A tryptophan sits on a short strand near the start of the target, a RelE/ParE family toxin from a type II toxin-antitoxin system of Verrucomicrobiota. That strand and the neighboring helices form the site approached here by a nanobody. All structures and outcomes below are computed, so read every binding effect as a prediction and not a measurement.

Target sequence: MARVIWAETALRDLESIAEYIELEDPTAAKRVVRRVFEKTDQLIDFPESGSVPKLLRGTPYRRLISKPVLIYYRIEDEVAYVVHIVKEERAFDLSRIVESQK

Starting nanobody: QVQLQESGGGLVQAGGSLRLSCAASGGTDRIVYLAWFRQAPGKAREFAAGILTIGDITDYEDSVKGRFTISRDNAKNTMYLQMNSLKPEDTAVYYCAAARTLDTSGLKSPSGFYYWGKGTQVTVSS

Co-folded model of the target and the binder:
């Protein structure tokens, strides 16, 4: 079983997305947040359940989908680190992954 | 540094109500999870209720569900615990706790929290 630890950058990403959705629909914003945590909780038992995008092959990084967001995490030992959350429509940016590791 | 101060404890008869407050200061914009723990005499400190600051998602220990309500007022940097239908077994020192990092596997353990208040006594008489 793995620990699931959120990087500060991932928490701020989710907060920004939730605040944006909240402007129109506070109930939907809460629902998105709950779904993200439900999805990342599956990493406790199945840390390798996320997909590996082409650009991240050979790295410890993986991705989960929790519409409308993508959840990027890395596996190190028995820990899944949630590092970045983006809206599904945005292009992936490797520099944001590197910044979260600092 | 985050500082936490509890208030609102006291003596109450069984069936009564109390509202605890936890005022937070010192870098509160980075707090991601807030919780109430309680410690009865001679017992370990135990999770009672928690709230995720993103989305105000709440969680409760089974013995308090339906009787306790955790909430917060972001503008005042204050968390609350409304305690209704109090029982003598609720007698404990209640502690406010805060985390700036989130280990979702450890949110019901004292080891998941770095910042603590000094505690407030709640005594429920029969």
């Amino acid at each position: 079983m793995a620990r699931v630890i959120w990087a500060e950058t991932a928490l701020r990403d989710l907060e920004s997305i939730a605040e944006y959705i909240e402007l129109e629909d506070p109930t939907a914003a809460k629902r998105v947040v709950r779904r993200v945590f439900e999805k990342t909780d599956q990493l406790i038992d199945f840390p390798e359940s996320g997909s590996v995008p082409k650009l991240l092959r050979g790295t410890p990084y993986r991705r989960l989908i929790s519409k409308p967001v993508l959840i990027y995490y890395r596996i190190e030992d028995e820990v899944a680190y949630v590092v970045h959350i983006v809206k599904e429509e945005r292009a992936f940016d490797l520099s944001r992954i590197v910044e979260s590791q600092k | 540094q985050v500082q936490l101060q509890e208030s609102g404890g006291g003596l109450v008869q069984a069936g009564g109500s109390l509202r605890l407050s936890c005022a937070a200061s010192g870098g509160t914009d980075r707090i991601v999870y807030l919780a109430w723990f309680r410690q009865a005499p001679g017992k370990a400190r135990e999770f009672a209720a928690g709230i995720l600051t993103i989305g105000d998602i709440t969680d409760y220990e089974d013995s308090v569900k339906g009787r306790f309500t955790i909430s917060r007022d972001n503008a005042k940097n204050t968390m609350y615990l409304q305690m209704n239908s109090l029982k003598p077994e609720d007698t404990a020192v209640y502690y406010c706790a805060a985390a700036r990092t989130l280990d979702t596997s450890g949110l019901k353990s004292p080891s998941g929290f770095y910042y603590w208040g000094k505690g407030t006594q709640v005594t429920v008489s029969s």

Numbering runs sequentially along each chain, with no antibody scheme. The nanobody's CDR3 pairs with the target's strand at Val4 and Trp6, CDR2 lies against the helices, and CDR1 touches the target's Glu8 and Leu11. Every mutation is in the nanobody, and each variant is compared with the parent sequence, the best design up to that point.

## Asp103Gln

Asp103, in CDR3, forms a salt bridge with the target's Arg3 and rests against its Ile5. Is Asp103Gln predicted to outperform the parent sequence?

Result: No, it underperforms. Gln103 touches both residues and hydrogen bonds to the arginine, while the nanobody's Thr104 gains a hydrogen bond to the target's Asp41. These neutral bonds apparently cannot replace the charge pair.

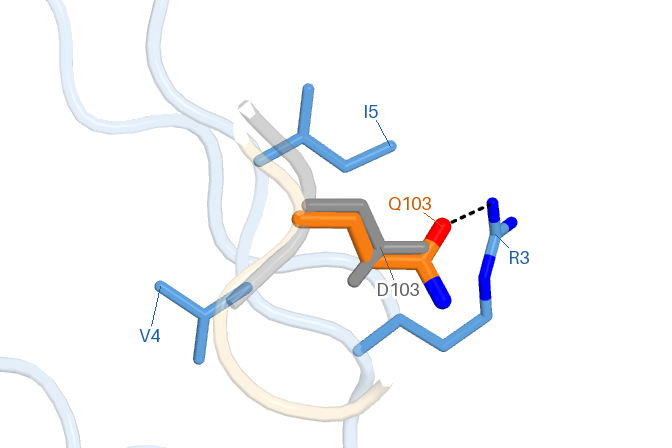
Asp103Gln beside the target's Arg3, Val4 and Ile5, with the old side chain gray, the new one orange and target residues blue. Each close-up shows one of several predicted models, with close polar atoms joined by dashes; the description keeps to bonds found in a majority of the models.

## Thr104Leu

Thr104 makes a backbone hydrogen bond with the target's Val4 and leans on its Phe37. If we swap in Thr104Leu, does the modeled hold change?

Result: Yes, it holds on better, and Leu104 joins the parent sequence. The backbone bond stays, and the side chain now contacts the target's Val4, Trp6, Phe37, Thr40 and Asp41. Leucine probably fills a largely nonpolar space between strand and helix that threonine leaves partly empty.

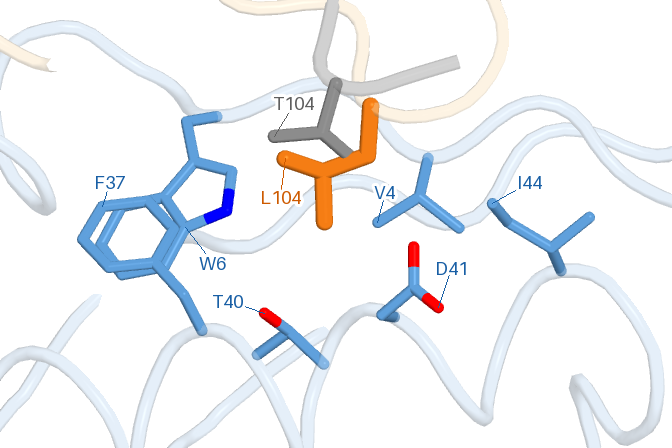
Thr104Leu among the target's Val4, Trp6, Phe37, Thr40, Asp41 and Ile44.

## Asp103Pro

Asp103, the partner of the target's Arg3, lies between the CDR3 residues that bond to the target's backbone. Any predicted benefit from Asp103Pro?

Result: None, it is a major liability. No reliable binding arrangement emerges. Proline removes the charge and constrains the backbone, which may disturb the strand pairing.

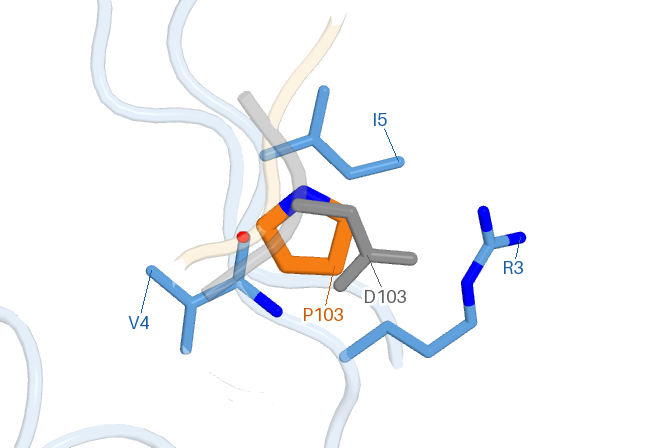
Asp103Pro laid onto the earlier design's pose, near the target's Arg3, Val4 and Ile5.

## Ile54Tyr

Ile54, in CDR2, nestles against the target's Leu11, Leu14, Glu15 and Val33. Should we expect Ile54Tyr to beat the parent sequence?

Result: No, it falls far behind, and the nanobody cannot be placed with confidence. A long ring with a polar tip may fit poorly in a spot suited to a compact hydrophobic group.

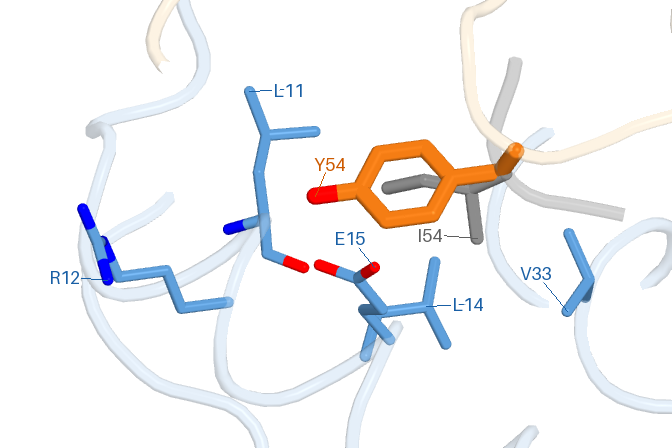
Ile54Tyr with the target's Leu11, Arg12, Leu14, Glu15 and Val33.

## Asp103Phe

Asp103 meets both Arg3 and Ile5 on the target's strand. Does Asp103Phe change the predicted grip?

Result: Yes, it loses much of its hold. Phe103 lies against the target's Arg3, but the salt bridge and the Ile5 contact are gone, and the nanobody's Leu104 loses touch with the target's Asp41. As with glutamine and proline, the missing negative charge is a likely cause.

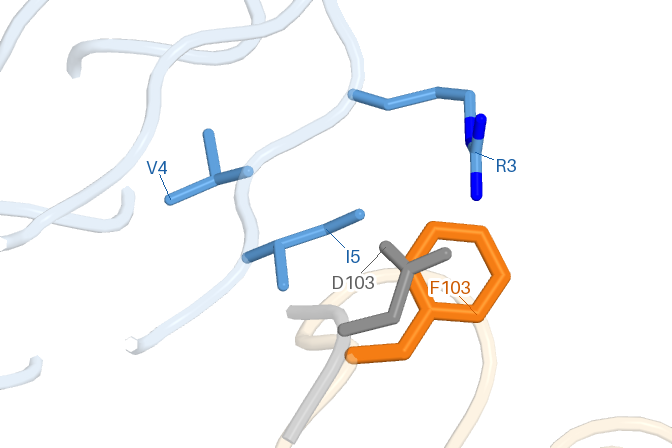
Asp103Phe next to the target's Arg3, Val4 and Ile5.

## Asp56Ser

Asp56, in CDR2, only grazes the target's Lys30. Is there a computed benefit to Asp56Ser?

Result: No, it is a liability. Serine brushes the same lysine, so the contacts do not explain the drop. Aspartate may offer some attraction to the positive charge at a distance.

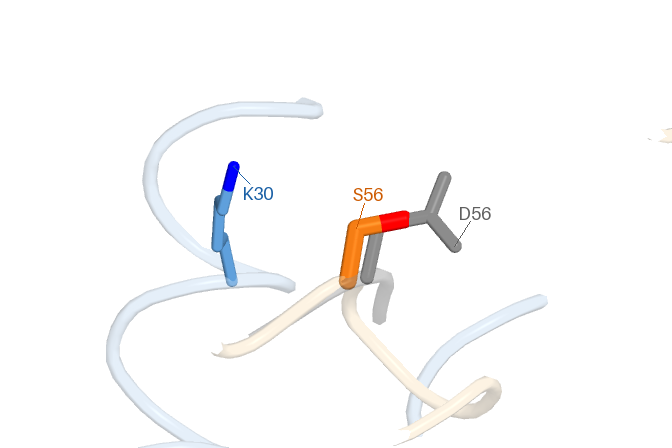
Asp56Ser near the target's Lys30.

## Asp29Ser

Asp29, in CDR1, has no lasting contact with the target. Is Asp29Ser predicted to bind better than the parent sequence?

Result: No, the two are on par, and Asp29 stays. Serine also finds no steady partner, which suggests this position contributes little.

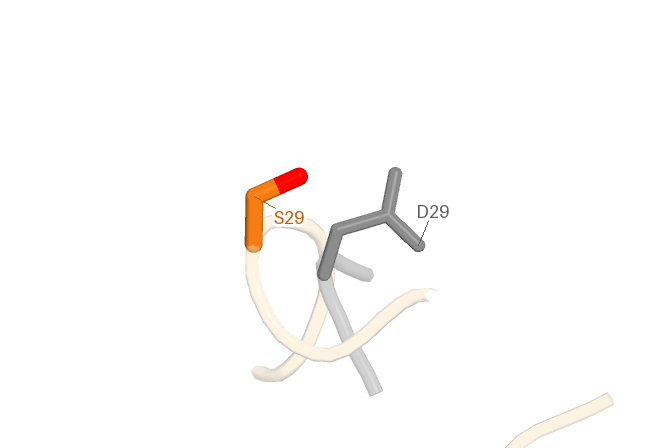
Asp29Ser, with no target residue close enough to be drawn.

## Leu104Tyr

Leu104 sits among the target's Val4, Trp6, Phe37, Thr40 and Asp41. With Leu104Tyr, does the modeled nanobody hold on any differently?

Result: Yes, far more weakly. Tyrosine keeps the backbone bond but loses the target's Trp6 and Thr40, and the nanobody's Ile57 parts from the target's Val33. The space seems to suit something larger than threonine but less bulky and rigid than tyrosine.

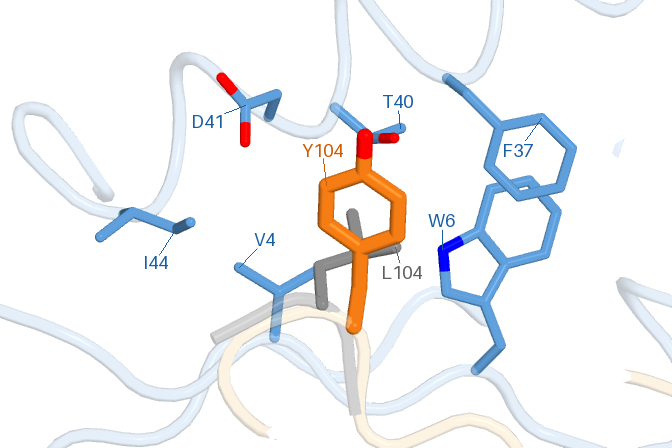
Leu104Tyr among the target's Val4, Trp6, Phe37, Thr40, Asp41 and Ile44.

## Ser105Asp

Ser105, in CDR3, lightly touches the target's Ala2, Arg3, Val4 and Ile44. Any predicted gain from Ser105Asp?

Result: None, it does serious harm, leaving no dependable model of the complex. Despite the nearby arginine, the surroundings are mostly nonpolar and may not accommodate a charge.

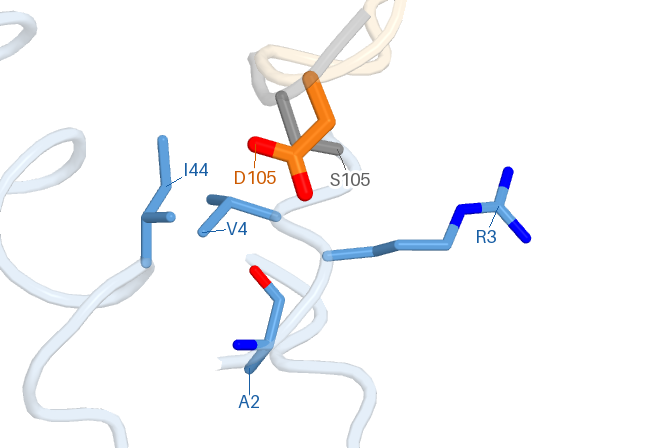
Ser105Asp beside the target's Ala2, Arg3, Val4 and Ile44.

## Leu102Phe

Leu102, in CDR3, hydrogen bonds through its backbone to the target's Trp6 and presses against that tryptophan and Phe37. Is Leu102Phe expected to outperform the parent sequence?

Result: No, it does much worse, with no trustworthy placement on the target. The ring is hydrophobic, but its shape may be awkward here.

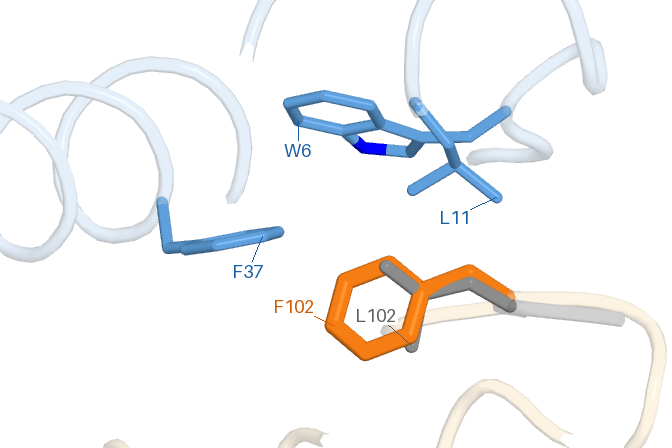
Leu102Phe with the target's Trp6, Leu11 and Phe37.

## Leu102Asp

The same leucine covers the rings of the target's Trp6 and Phe37. Does swapping in Leu102Asp alter the predicted hold?

Result: Yes, it weakens sharply, and the bound position is again uncertain. Burying a carboxylate against aromatic rings would probably strip away its water with little in return.

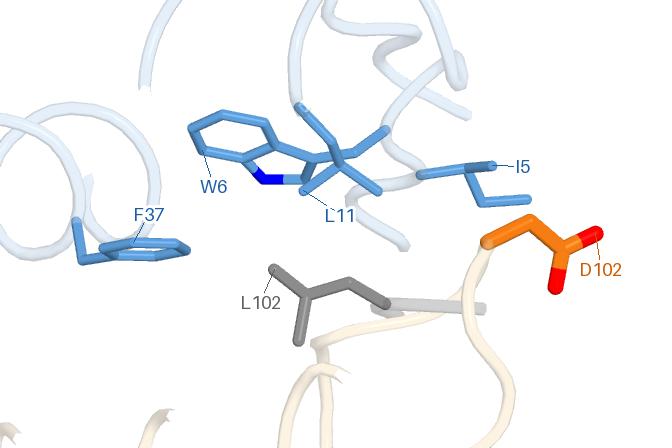
Leu102Asp with the target's Ile5, Trp6, Leu11 and Phe37.

## Leu52Ser

Leu52, in CDR2, rests on the target's Phe37. Any modeled benefit from Leu52Ser?

Result: No benefit and no harm, so the parent sequence stands. Serine still touches the target's Phe37, while the nanobody's Ile57 gains contact with that ring and Leu104 loses it. Leucine seems to supply little here that its neighbors cannot make up.

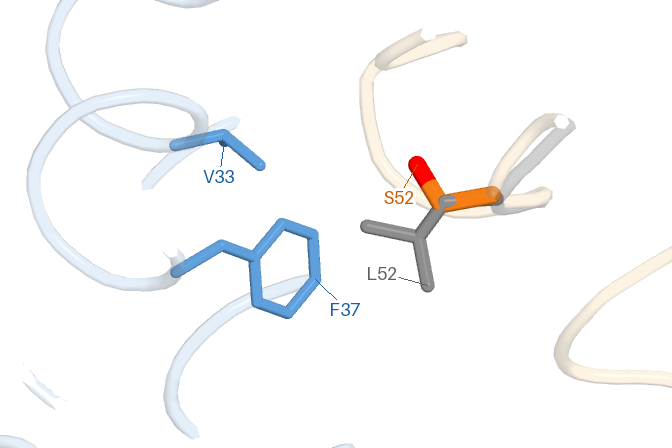
Leu52Ser near the target's Val33 and Phe37.

## Gly55Asn

Gly55, in CDR2, makes only glancing contact with the target's Lys30. Is Gly55Asn predicted to improve on the parent sequence?

Result: No, it is far worse and yields no convincing bound structure. A short polar amide may be a poor match for the partly nonpolar helix surface it would face.

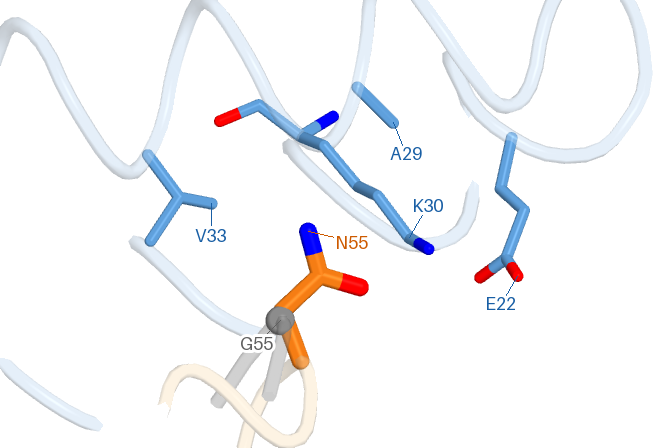
Gly55Asn facing the target's Glu22, Ala29, Lys30 and Val33.

## Ile54Arg

Ile54 contacts the target's Leu11, Leu14 and Val33, along with the acidic Glu15. If we swap in Ile54Arg, does the computed grip change?

Result: Yes, it is much poorer, and the complex cannot be modeled reliably. Any attraction to the glutamate probably fails to repay the loss of isoleucine's compact hydrophobic fit.

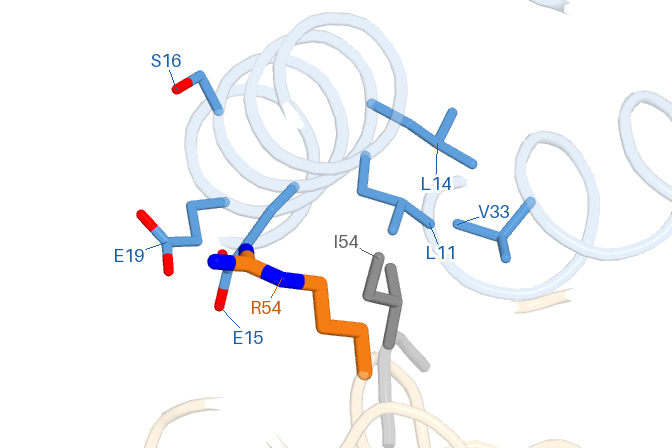
Ile54Arg laid onto the earlier design's pose, with the target's Leu11, Leu14, Glu15, Ser16, Glu19 and Val33.

## Gly55Met

Gly55 has no side chain and just skims the target's Lys30. Any predicted benefit from Gly55Met?

Result: Yes, a benefit, and Met55 is carried forward. It reaches the target's Ala18, Glu19, Glu22, Ala29, Lys30 and Val33. Unlike asparagine, methionine is long and nonpolar, so it can plausibly settle against the small hydrophobic residues and the carbon stems of the charged ones.

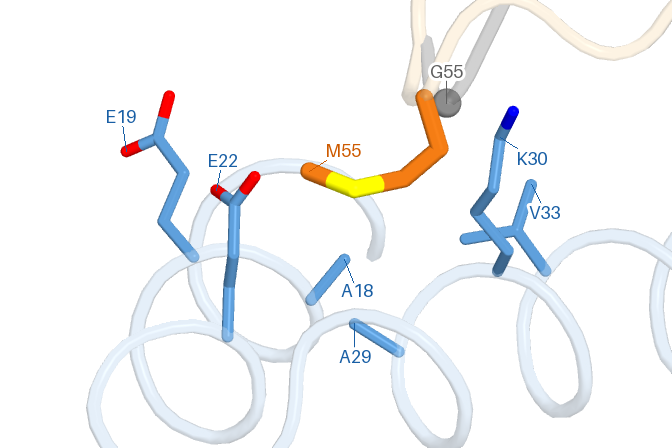
Gly55Met among the target's Ala18, Glu19, Glu22, Ala29, Lys30 and Val33.

## Leu52Phe

Leu52 still lies against the target's Phe37. Is Leu52Phe expected to outperform the parent sequence, which now includes Met55?

Result: Yes, it does, and Phe52 is kept. The target's Phe37 remains its partner. Elsewhere, the nanobody's Leu102 gains the target's Leu11, while Met55 loses the target's Glu19 and Leu104 its Phe37. Since serine matched leucine, the gain may come from ring-to-ring packing, though the contacts do not settle it.

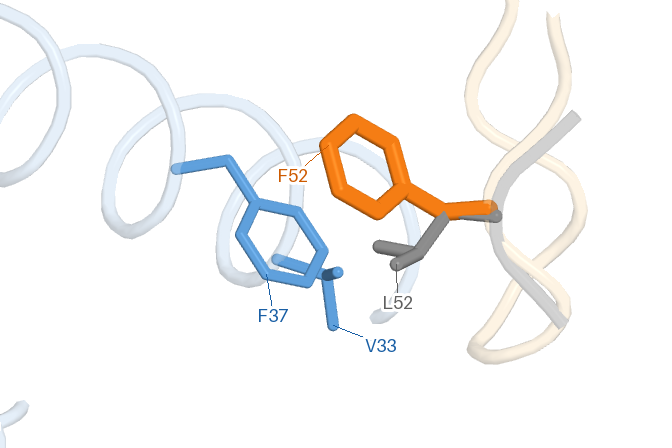
Leu52Phe near the target's Val33 and Phe37.

## Leu102Phe with Phe52 and Met55

In the updated parent sequence, Leu102 touches the target's Trp6, Leu11 and Phe37. Does Leu102Phe change the predicted hold in this setting?

Result: Yes, it loses hold, though this time a bound structure emerges. Phe102 keeps leucine's partners and backbone bond, and the nanobody's Phe52 even gains the target's Leu11, Leu14 and Val33. The contacts do not account for the loss, but the ring may crowd its neighbors.

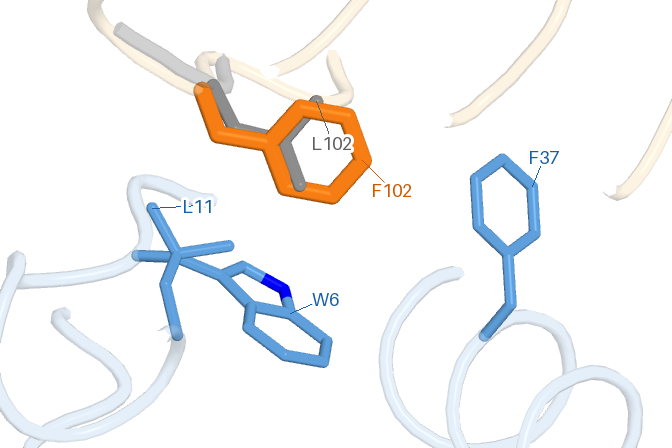
Leu102Phe in the updated nanobody, with the target's Trp6, Leu11 and Phe37.

## Leu102Ile

Leu102 bonds to the backbone of the target's Trp6 and lies against its Trp6, Leu11 and Phe37 side chains. Any computed benefit from Leu102Ile?

Result: None, it is a liability. The contacts are unchanged and offer no explanation. Isoleucine branches closer to the backbone and may fit less comfortably.

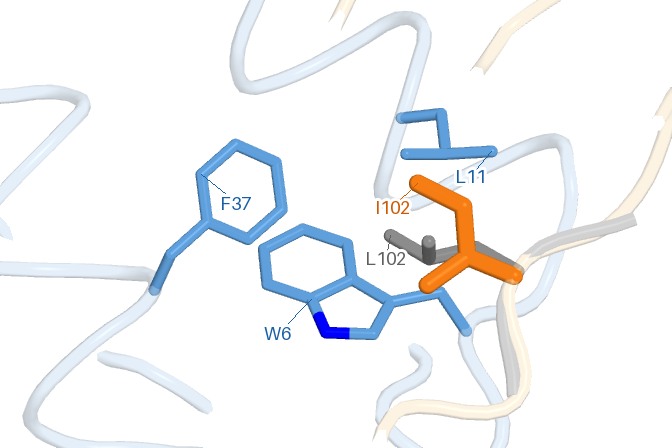
Leu102Ile with the target's Trp6, Leu11 and Phe37.

## What this target wants

The best design is Leu52Phe/Gly55Met/Thr104Leu. It is predicted to bind far better than the starting nanobody, with a confidently modeled interface.

Final nanobody: QVQLQESGGGLVQAGGSLRLSCAASGGTDRIVYLAWFRQAPGKAREFAAGIFTIMDITDYEDSVKGRFTISRDNAKNTMYLQMNSLKPEDTAVYYCAAARTLDLSGLKSPSGFYYWGKGTQVTVSS

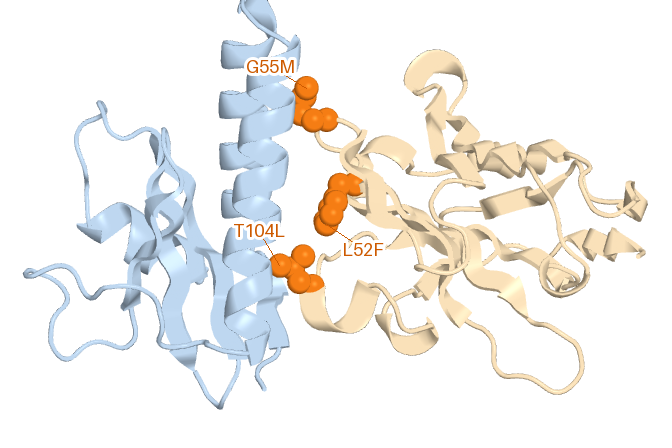
The whole final complex, with the target pale blue, the nanobody pale orange and the side chains that differ from the start as orange spheres.

In CDR3, the predictions favor backbone pairing with the target's Val4 and Trp6, with leucines at nanobody positions 102 and 104 covering the tryptophan. Between them, Asp103 supplies a negative charge for the target's Arg3, and the small, neutral Ser105 rests on the target's Ile44.

In CDR2, they favor hydrophobic side chains of particular shapes: aromatic Phe52 on the target's Phe37, compact Ile54 against its Leu11 and Val33, and flexible Met55 reaching its Ala18 and Ala29. The nanobody's Ile57 and Val32 add further packing, and Asp56 is preferred over serine near the target's Lys30.

The predictions argue against removing the nanobody's charge at 103, adding charge at 54, 102 or 105, placing asparagine at 55, or putting aromatic rings at 54, 102 or 104. At 102, even isoleucine falls short, so this site appears to reward shape as much as hydrophobicity.